# Minibinder variants against a methylated-DNA--[protein]-cysteine S-methyltransferase

The binder covered a helical face and neighbouring loops of methylated-DNA--[protein]-cysteine S-methyltransferase from an Actinomycetota bacterium, a surface mixing nonpolar and charged side chains. All structures and outcomes here were computed rather than measured, so real binding may differ.

Target: MRPKPVELSADSFNTTNGTGWIIFSDRGLRALKLPKTGAKQPAGTRLKKTNISKMLEAYFKGKKTVFDAKIDWSQYSEFEKKTLAGCAQIKYGEKISYKELARKIKSDKAFRAVGNALNKNRLPGIIPCHRIVRSDGSPGGFASGETTKKRLLELEKI

Starting binder: MKKYTYEEQVELFRKAQEVRDEYKKKHNIKDGYIGFAKLYFIMFDFLEKEGLTSDEQDRLFREVQ

Co-folded model of the target and the binder:
């Protein structure tokens, strides 16, 4: 048995660092392509406007932005959802350690699994995994690369 | 302190899922929105009150559907 194809839509947003793309379906937001020069519409998507694009433009201008959005969680395991949902509770301009996040989600002794789940985040910025840092304050790993994590932290001035 | 077999822990986890789903319906919590994180804490509270440790809860969240 084959699942039905998921129809994907995309909308663009513009920043001083280039064009970003938000990819979504009727189940919610699916992936964020961070702004870069010359970024083109993602393959396999159709153009469709979403209000999230305006929120993303504001966010990348450094405006404090709280994303209240429907997310397509179907791409994540239950543990990944638990971890990313816990991460989403960390406020703009704040950061906590991997240990603290693990404690909050009742995974105190599975901090490696927590880190792996954070690396599955396809919506950087919107799900704020960049706000999870090592206990010594160093950034740690990040799905979109350590440079991207540092840029998001600097954008929020932390 | 209560001790449960793994099968009993699974049964408690499924009851926690029922409590979560009832809470979701009662409070009109929308699927997929970031606010759904409350539902995990509803389950954590239920399982903790039944005496499951964080390690036991963590295993169940990883293994049970």
């Amino acid at each position: 048995m084959r699942p039905k194809p998921v129809e994907l839509s995309a909308d663009s947003f513009n920043t001083t660092n280039g064009t970003g793309w938000i990819i979504f379906s009727d189940r919610g937001l699916r992936a964020l392509k961070l702004p870069k020069t010359g970024a083109k519409q993602p393959a396999g998507t159709r153009l469709k406007k979403t209000n999230i694009s305006k929120m993303l433009e504001a966010y990348f201008k450094g405006k404090k932005t709280v994303f209240d959005a429907k997310i397509d969680w179907s791409q994540y395991s239950e543990f990944e959802k638990k971890t990313l949902a816990g991460c989403a509770q960390i406020k703009y301009g704040e950061k906590i350690s991997y240990k603290e996040l693990a404690r909050k989600i009742k995974s105190d002794k599975a901090f490696r699994a927590v880190g792996n789940a954070l690396n599955k985040n396809r919506l950087p910025g919107i799900i704020p995994c960049h706000r999870i840092v090592r206990s010594d304050g160093s950034p740690g790993g990040f799905a979109s690369g350590e440079t991207t994590k540092k840029r998001l932290l600097e954008l929020e001035k932390i | 302190m209560k001790k449960y077999t793994y099968e009993e822990q699974v049964e408690l986890f499924r009851k926690a899922q029922e409590v979560r789903d009832e809470y979701k319906k009662k409070h009109n919590i929308k699927d997929g929105y970031i606010g759904f994180a409350k539902l995990y804490f509803i389950m954590f509270d239920f399982l903790e009150k039944e005496g499951l440790t964080s390690d036991e809860q963590d295993r169940l969240f990883r293994e049970v559907q």

Below, residues numbered up to 65 are the binder's and higher ones the target's, unless stated otherwise. Initially, the binder's helix 2 lay along target K81, K82 and A85, while helix 3 reached S107 and K109. Each variant was made from the running best and compared with it.

1. Against the starting design, the N28G and Y33F variant won on predicted affinity by a wide margin. Loop position 28 had no steady contact before or after. In helix 2, Y33 had rested on target D68, A69 and K70, whereas F33 settled among I71, W73, L84, A88, I127 and P128, its backbone hydrogen bonding to D68 and A69. G32 lost its bonds to I71 and W73. Dropping the hydroxyl plausibly let the ring enter this nonpolar pocket, though neither change was tested alone. Both were carried forward.

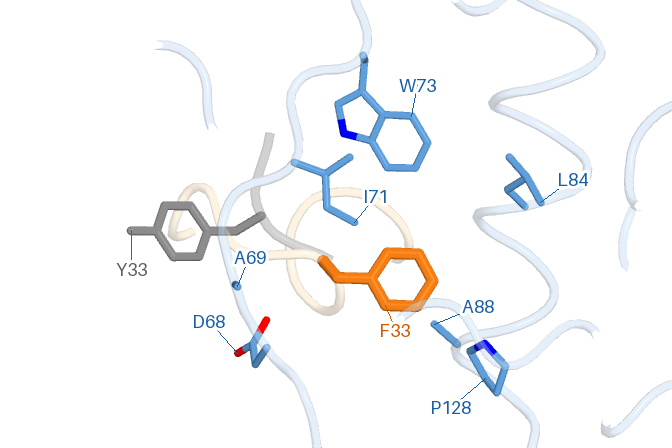
Y33F beside target D68, A69, I71, W73, L84, A88 and P128, with the old side chain gray, the new one orange and target residues blue. Throughout, dashed lines are the polar contacts of just the one model drawn; the text goes by what most predictions agree on, which may be fewer bonds.

2. According to the model, A37V with S54K likely diminished binding greatly. In helix 2, V37 added Q89 to alanine's contact with A85. In helix 3, K54 turned a hydrogen bond with D108 into a salt bridge. However, F33 lost L84 and Y40 lost A85, so the branched valine may have displaced helix 2. Neither change was kept.

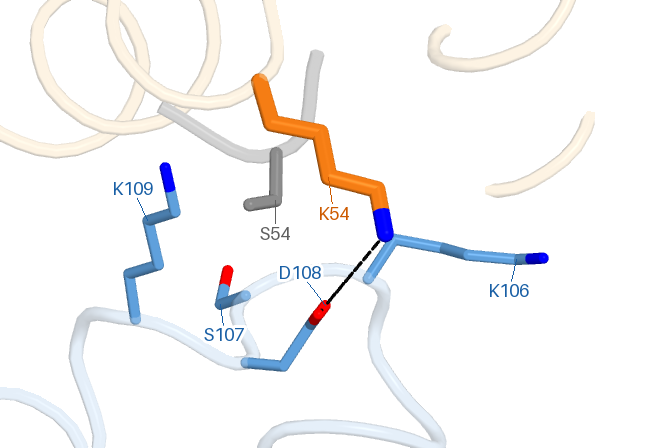
S54K beside target K106, S107, D108 and K109.

3. With F33H and F36L, the binder was predicted to bind far more weakly than the running best. H33 hydrogen bonded to D68 but left the pocket, which probably suited a polar ring poorly. L36, a turn further along helix 2, kept W73 and A85 but lost K81. Both were dropped.

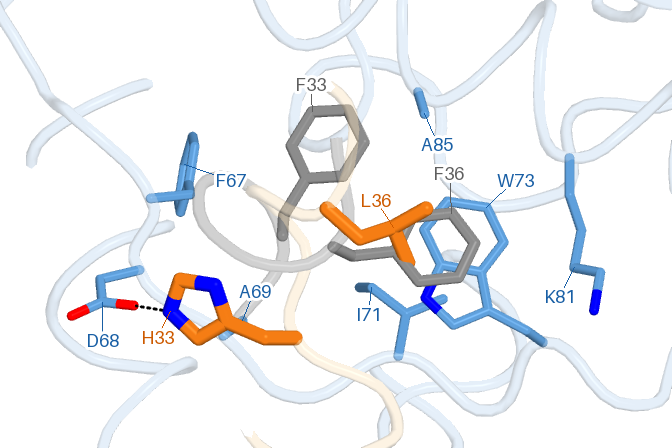
F33H and F36L beside target D68, A69, I71, W73, K81 and A85.

4. Introducing F36L and R62M gave looser predicted binding. L36 again lost K81, suggesting that leucine covered less of this surface than an aromatic ring. In helix 3, M62 touched F79 as arginine had. F13, Q17 and R20 gained contacts with E78, but E48 lost its salt bridge to K106. The pair was discarded.

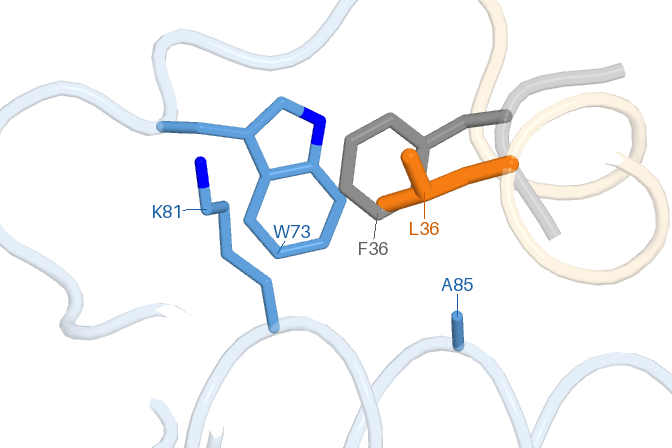
F36L beside target W73, K81 and A85.

5. D31W was computed to be essentially no change from the running best. The loop aspartate had leaned on K70, and tryptophan only grazed it, so the large ring apparently found little to cover. D31 stayed.

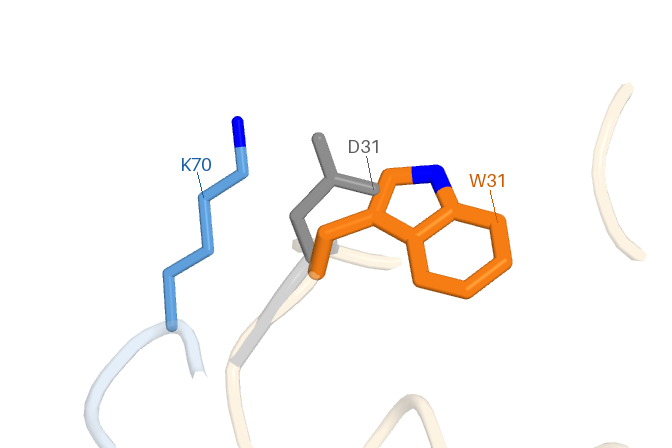
D31W beside target K70.

6. Against the running best, the I34L and Y40H variant won on predicted affinity. L34 kept isoleucine's contact and backbone hydrogen bond with D68. In mid-helix 2, H40 still lay on K82 and A85 but gave up tyrosine's contact with K81 and hydrogen bond to E78. These contacts did not explain the gain, and neither change could be credited alone. Both were carried forward.

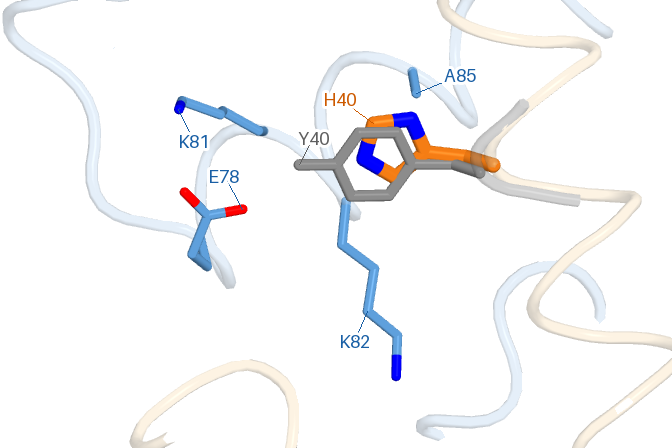
Y40H beside target E78, K81, K82 and A85.

7. The model suggested that F36L with D58R greatly diminished binding, and it could not place the variant reliably. In helix 3, D58 had touched F79, hydrogen bonded to S107 and formed a salt bridge with K82. Arginine would face that lysine with a like charge, perhaps compounding the loss of the F36 ring. Neither was kept.

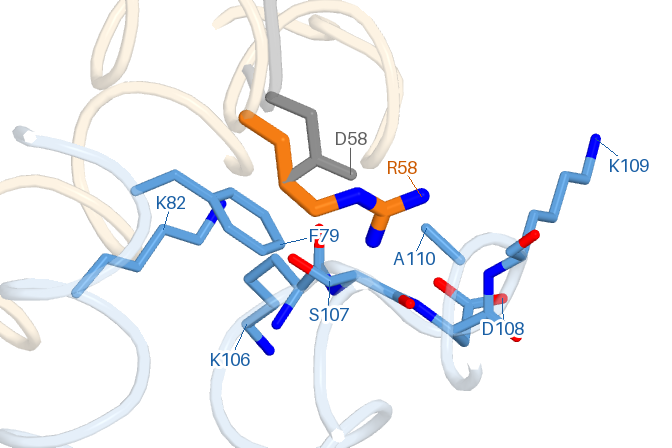
D58R overlaid on the earlier design's pose, beside target F79, K82, K106, S107 and K109.

8. The F44R binder was predicted to bind more strongly than the running best. In helix 2, F44 had lain against K82, I105 and K106. R44 kept only K82, placing like charges close together, which hardly explained the gain. Small shifts elsewhere may have helped: F33 gained A85, L34 gained A88 and F41 gained K82, although F33 lost L84 and H40 drew away from the target. F44R was carried forward.

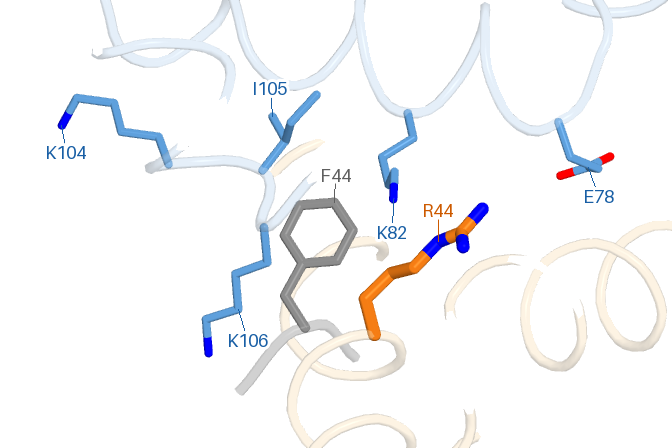
F44R beside target E78, K82, I105 and K106.

9. Introducing L34K and H40W led to much looser predicted binding, with no dependable placement on the target. L34 had touched D68 and A88, while H40 only skimmed K82. A charge beside the nonpolar pocket or a bulky ring at position 40 could have upset the fit. Both were dropped.

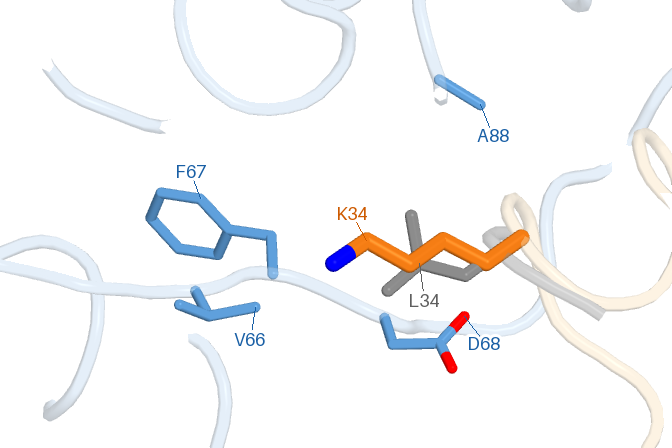
L34K beside target V66, F67, D68 and A88.

10. D31I with E48R was a large predicted regression from the running best, and its binding position was uncertain. D31 had scarcely reached K70, but E48 in helix 2 had rested on K106. Reversing the charge beside that lysine seemed the likelier cause, since position 31 had earlier tolerated tryptophan. Neither was kept.

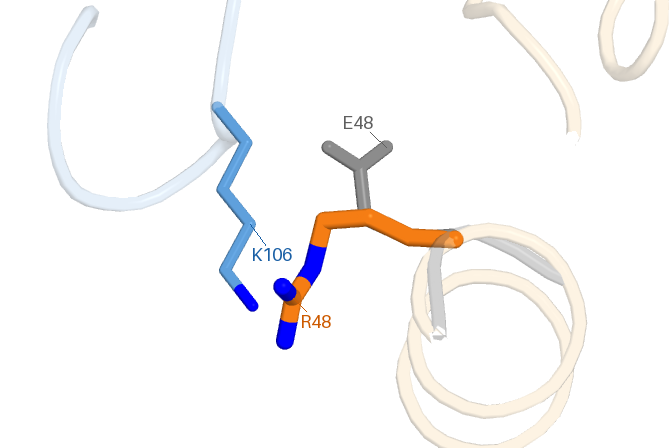
E48R overlaid on the earlier design's pose, beside target K106.

11. Against the running best, the L34F and R62V variant lost heavily on predicted affinity. F34 retained leucine's contacts with D68 and A88 and added V66. V62 settled against E78, which arginine had only brushed. The contacts offered no clear reason, though a ring at position 34 or a helix-disfavouring valine at 62 might have caused strain. The pair was discarded.

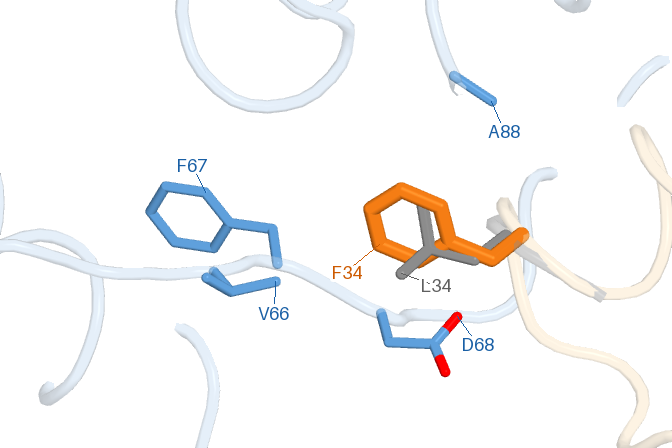
L34F beside target V66, F67, D68 and A88.

12. By the model's account, D55E likely had little effect on binding. D55 in helix 3 had formed a salt bridge with K109, while the longer glutamate made no lasting contact. That bridge therefore seemed to contribute little. D55 stayed.

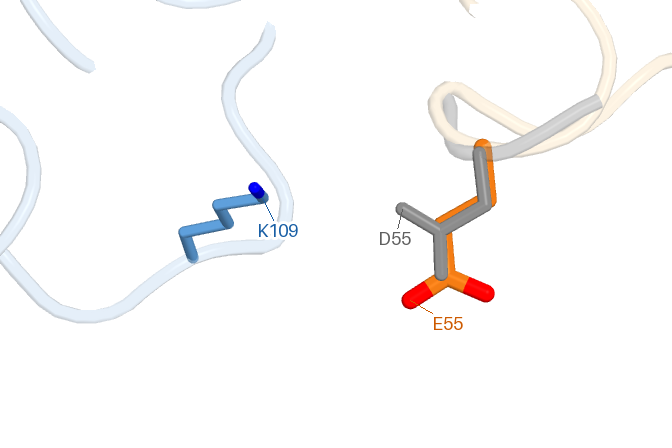
D55E beside target K109.

13. With L34P and A37D, the binder was expected to bind far more weakly than the running best, and no trustworthy complex emerged. Proline lacks a backbone NH and may have disrupted the hydrogen bond to D68 or the local helix shape. Aspartate would put a charge where A37 had met nonpolar A85. Both were dropped.

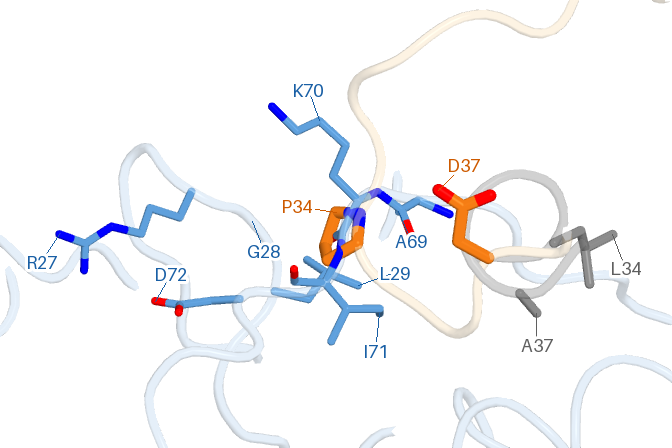
L34P and A37D overlaid on the earlier design's pose, beside target R27, G28, L29, A69, K70, I71 and D72.

14. Introducing F33I and F61K produced much looser predicted binding. I33 kept the backbone bonds and stayed in the pocket but lost A85 and P128, suggesting that it filled the space less well than a ring. In helix 3, K61 touched E78 as phenylalanine had, without forming a salt bridge. Either change could have contributed, and neither was kept.

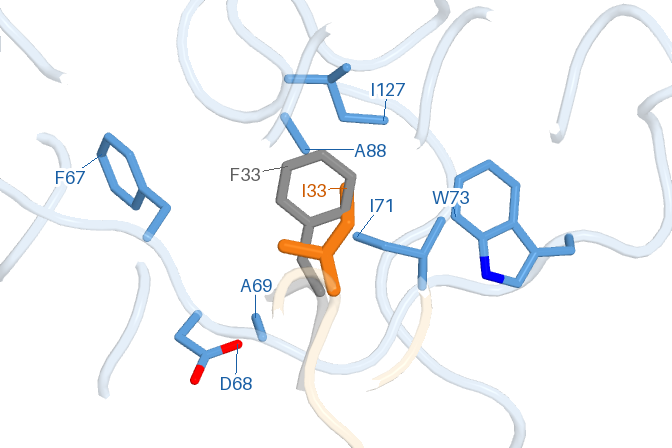
F33I beside target D68, A69, I71, W73, A88 and I127.

15. A37W was a predicted regression from the running best. Tryptophan reached beyond A85 to A88 and Q89, while S54 lost a hydrogen bond to K82. The bulk probably hindered close seating of the two helices, consistent with the earlier variants carrying valine or aspartate here. A37 stayed.

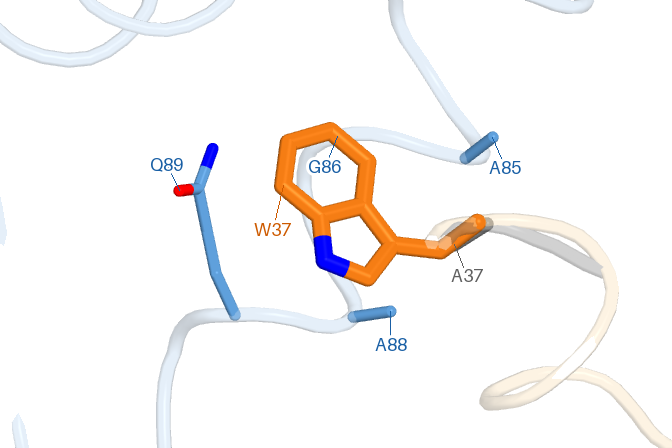
A37W beside target A85, G86, A88 and Q89.

16. Against the running best, the L34T variant roughly tied on predicted affinity. T34 kept the backbone hydrogen bond to D68 but lost leucine's packing against D68 and A88, while F33 regained L84. The backbone here apparently mattered more than side-chain packing. L34 stayed.

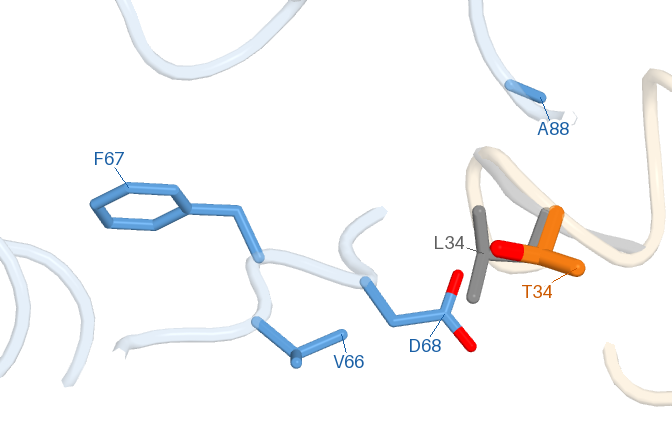
L34T beside target V66, F67, D68 and A88.

17. The model indicated that R62A likely left binding about the same. Arginine and alanine both only grazed E78, so this position near the end of helix 3 seemed to need no long or charged side chain. R62 stayed.

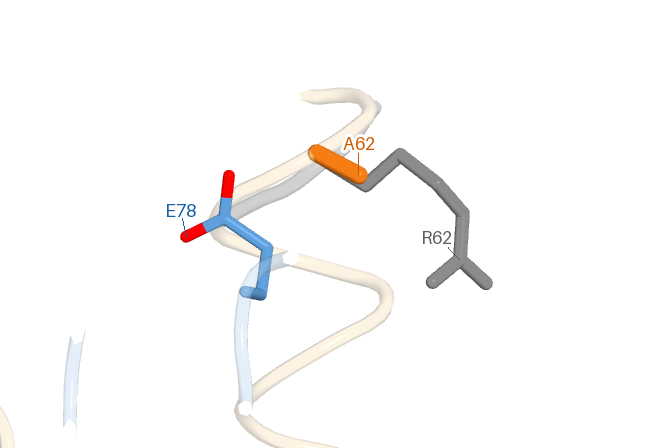
R62A beside target E78.

The overall best was variant 8, carrying N28G, Y33F, I34L, Y40H and F44R. It was predicted to bind far better than the starting design, with a confidently modelled interface.

Best design: MKKYTYEEQVELFRKAQEVRDEYKKKHGIKDGFLGFAKLHFIMRDFLEKEGLTSDEQDRLFREVQ

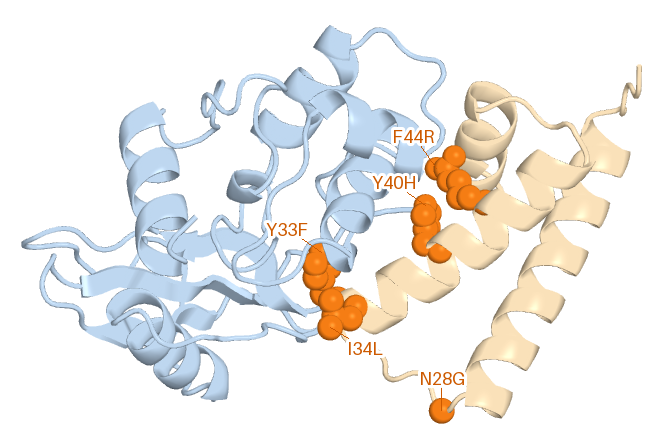
The whole final complex, with the target pale blue, the binder pale orange and side chains that differ from the start as orange spheres.

The predictions favored an interface carried by the binder's helix 2. At its heart was phenylalanine at 33, filling the target pocket of I71, W73, A88, I127 and P128, with backbone hydrogen bonds from positions 33 and 34 to the D68–A69 loop. Position 34 accepted leucine or threonine, 36 did best as phenylalanine over W73 and K81, and 37 as a small alanine against A85. F41 covered K82, A85, G86 and I105. Arginine outperformed phenylalanine at 44 for unclear reasons, and histidine at 40 was favored only as part of a pair.

Around the target's lysines, the predictions favored keeping the binder's acidic D45, E48 and D58, although D45 was never varied. Positions 31, 55 and 62 each tolerated a single change without gain. The model argued against bulk at 37 and, from paired changes only, against histidine or isoleucine at 33, lysine, phenylalanine or proline at 34, leucine at 36, aspartate at 37, and arginine at 48 or 58.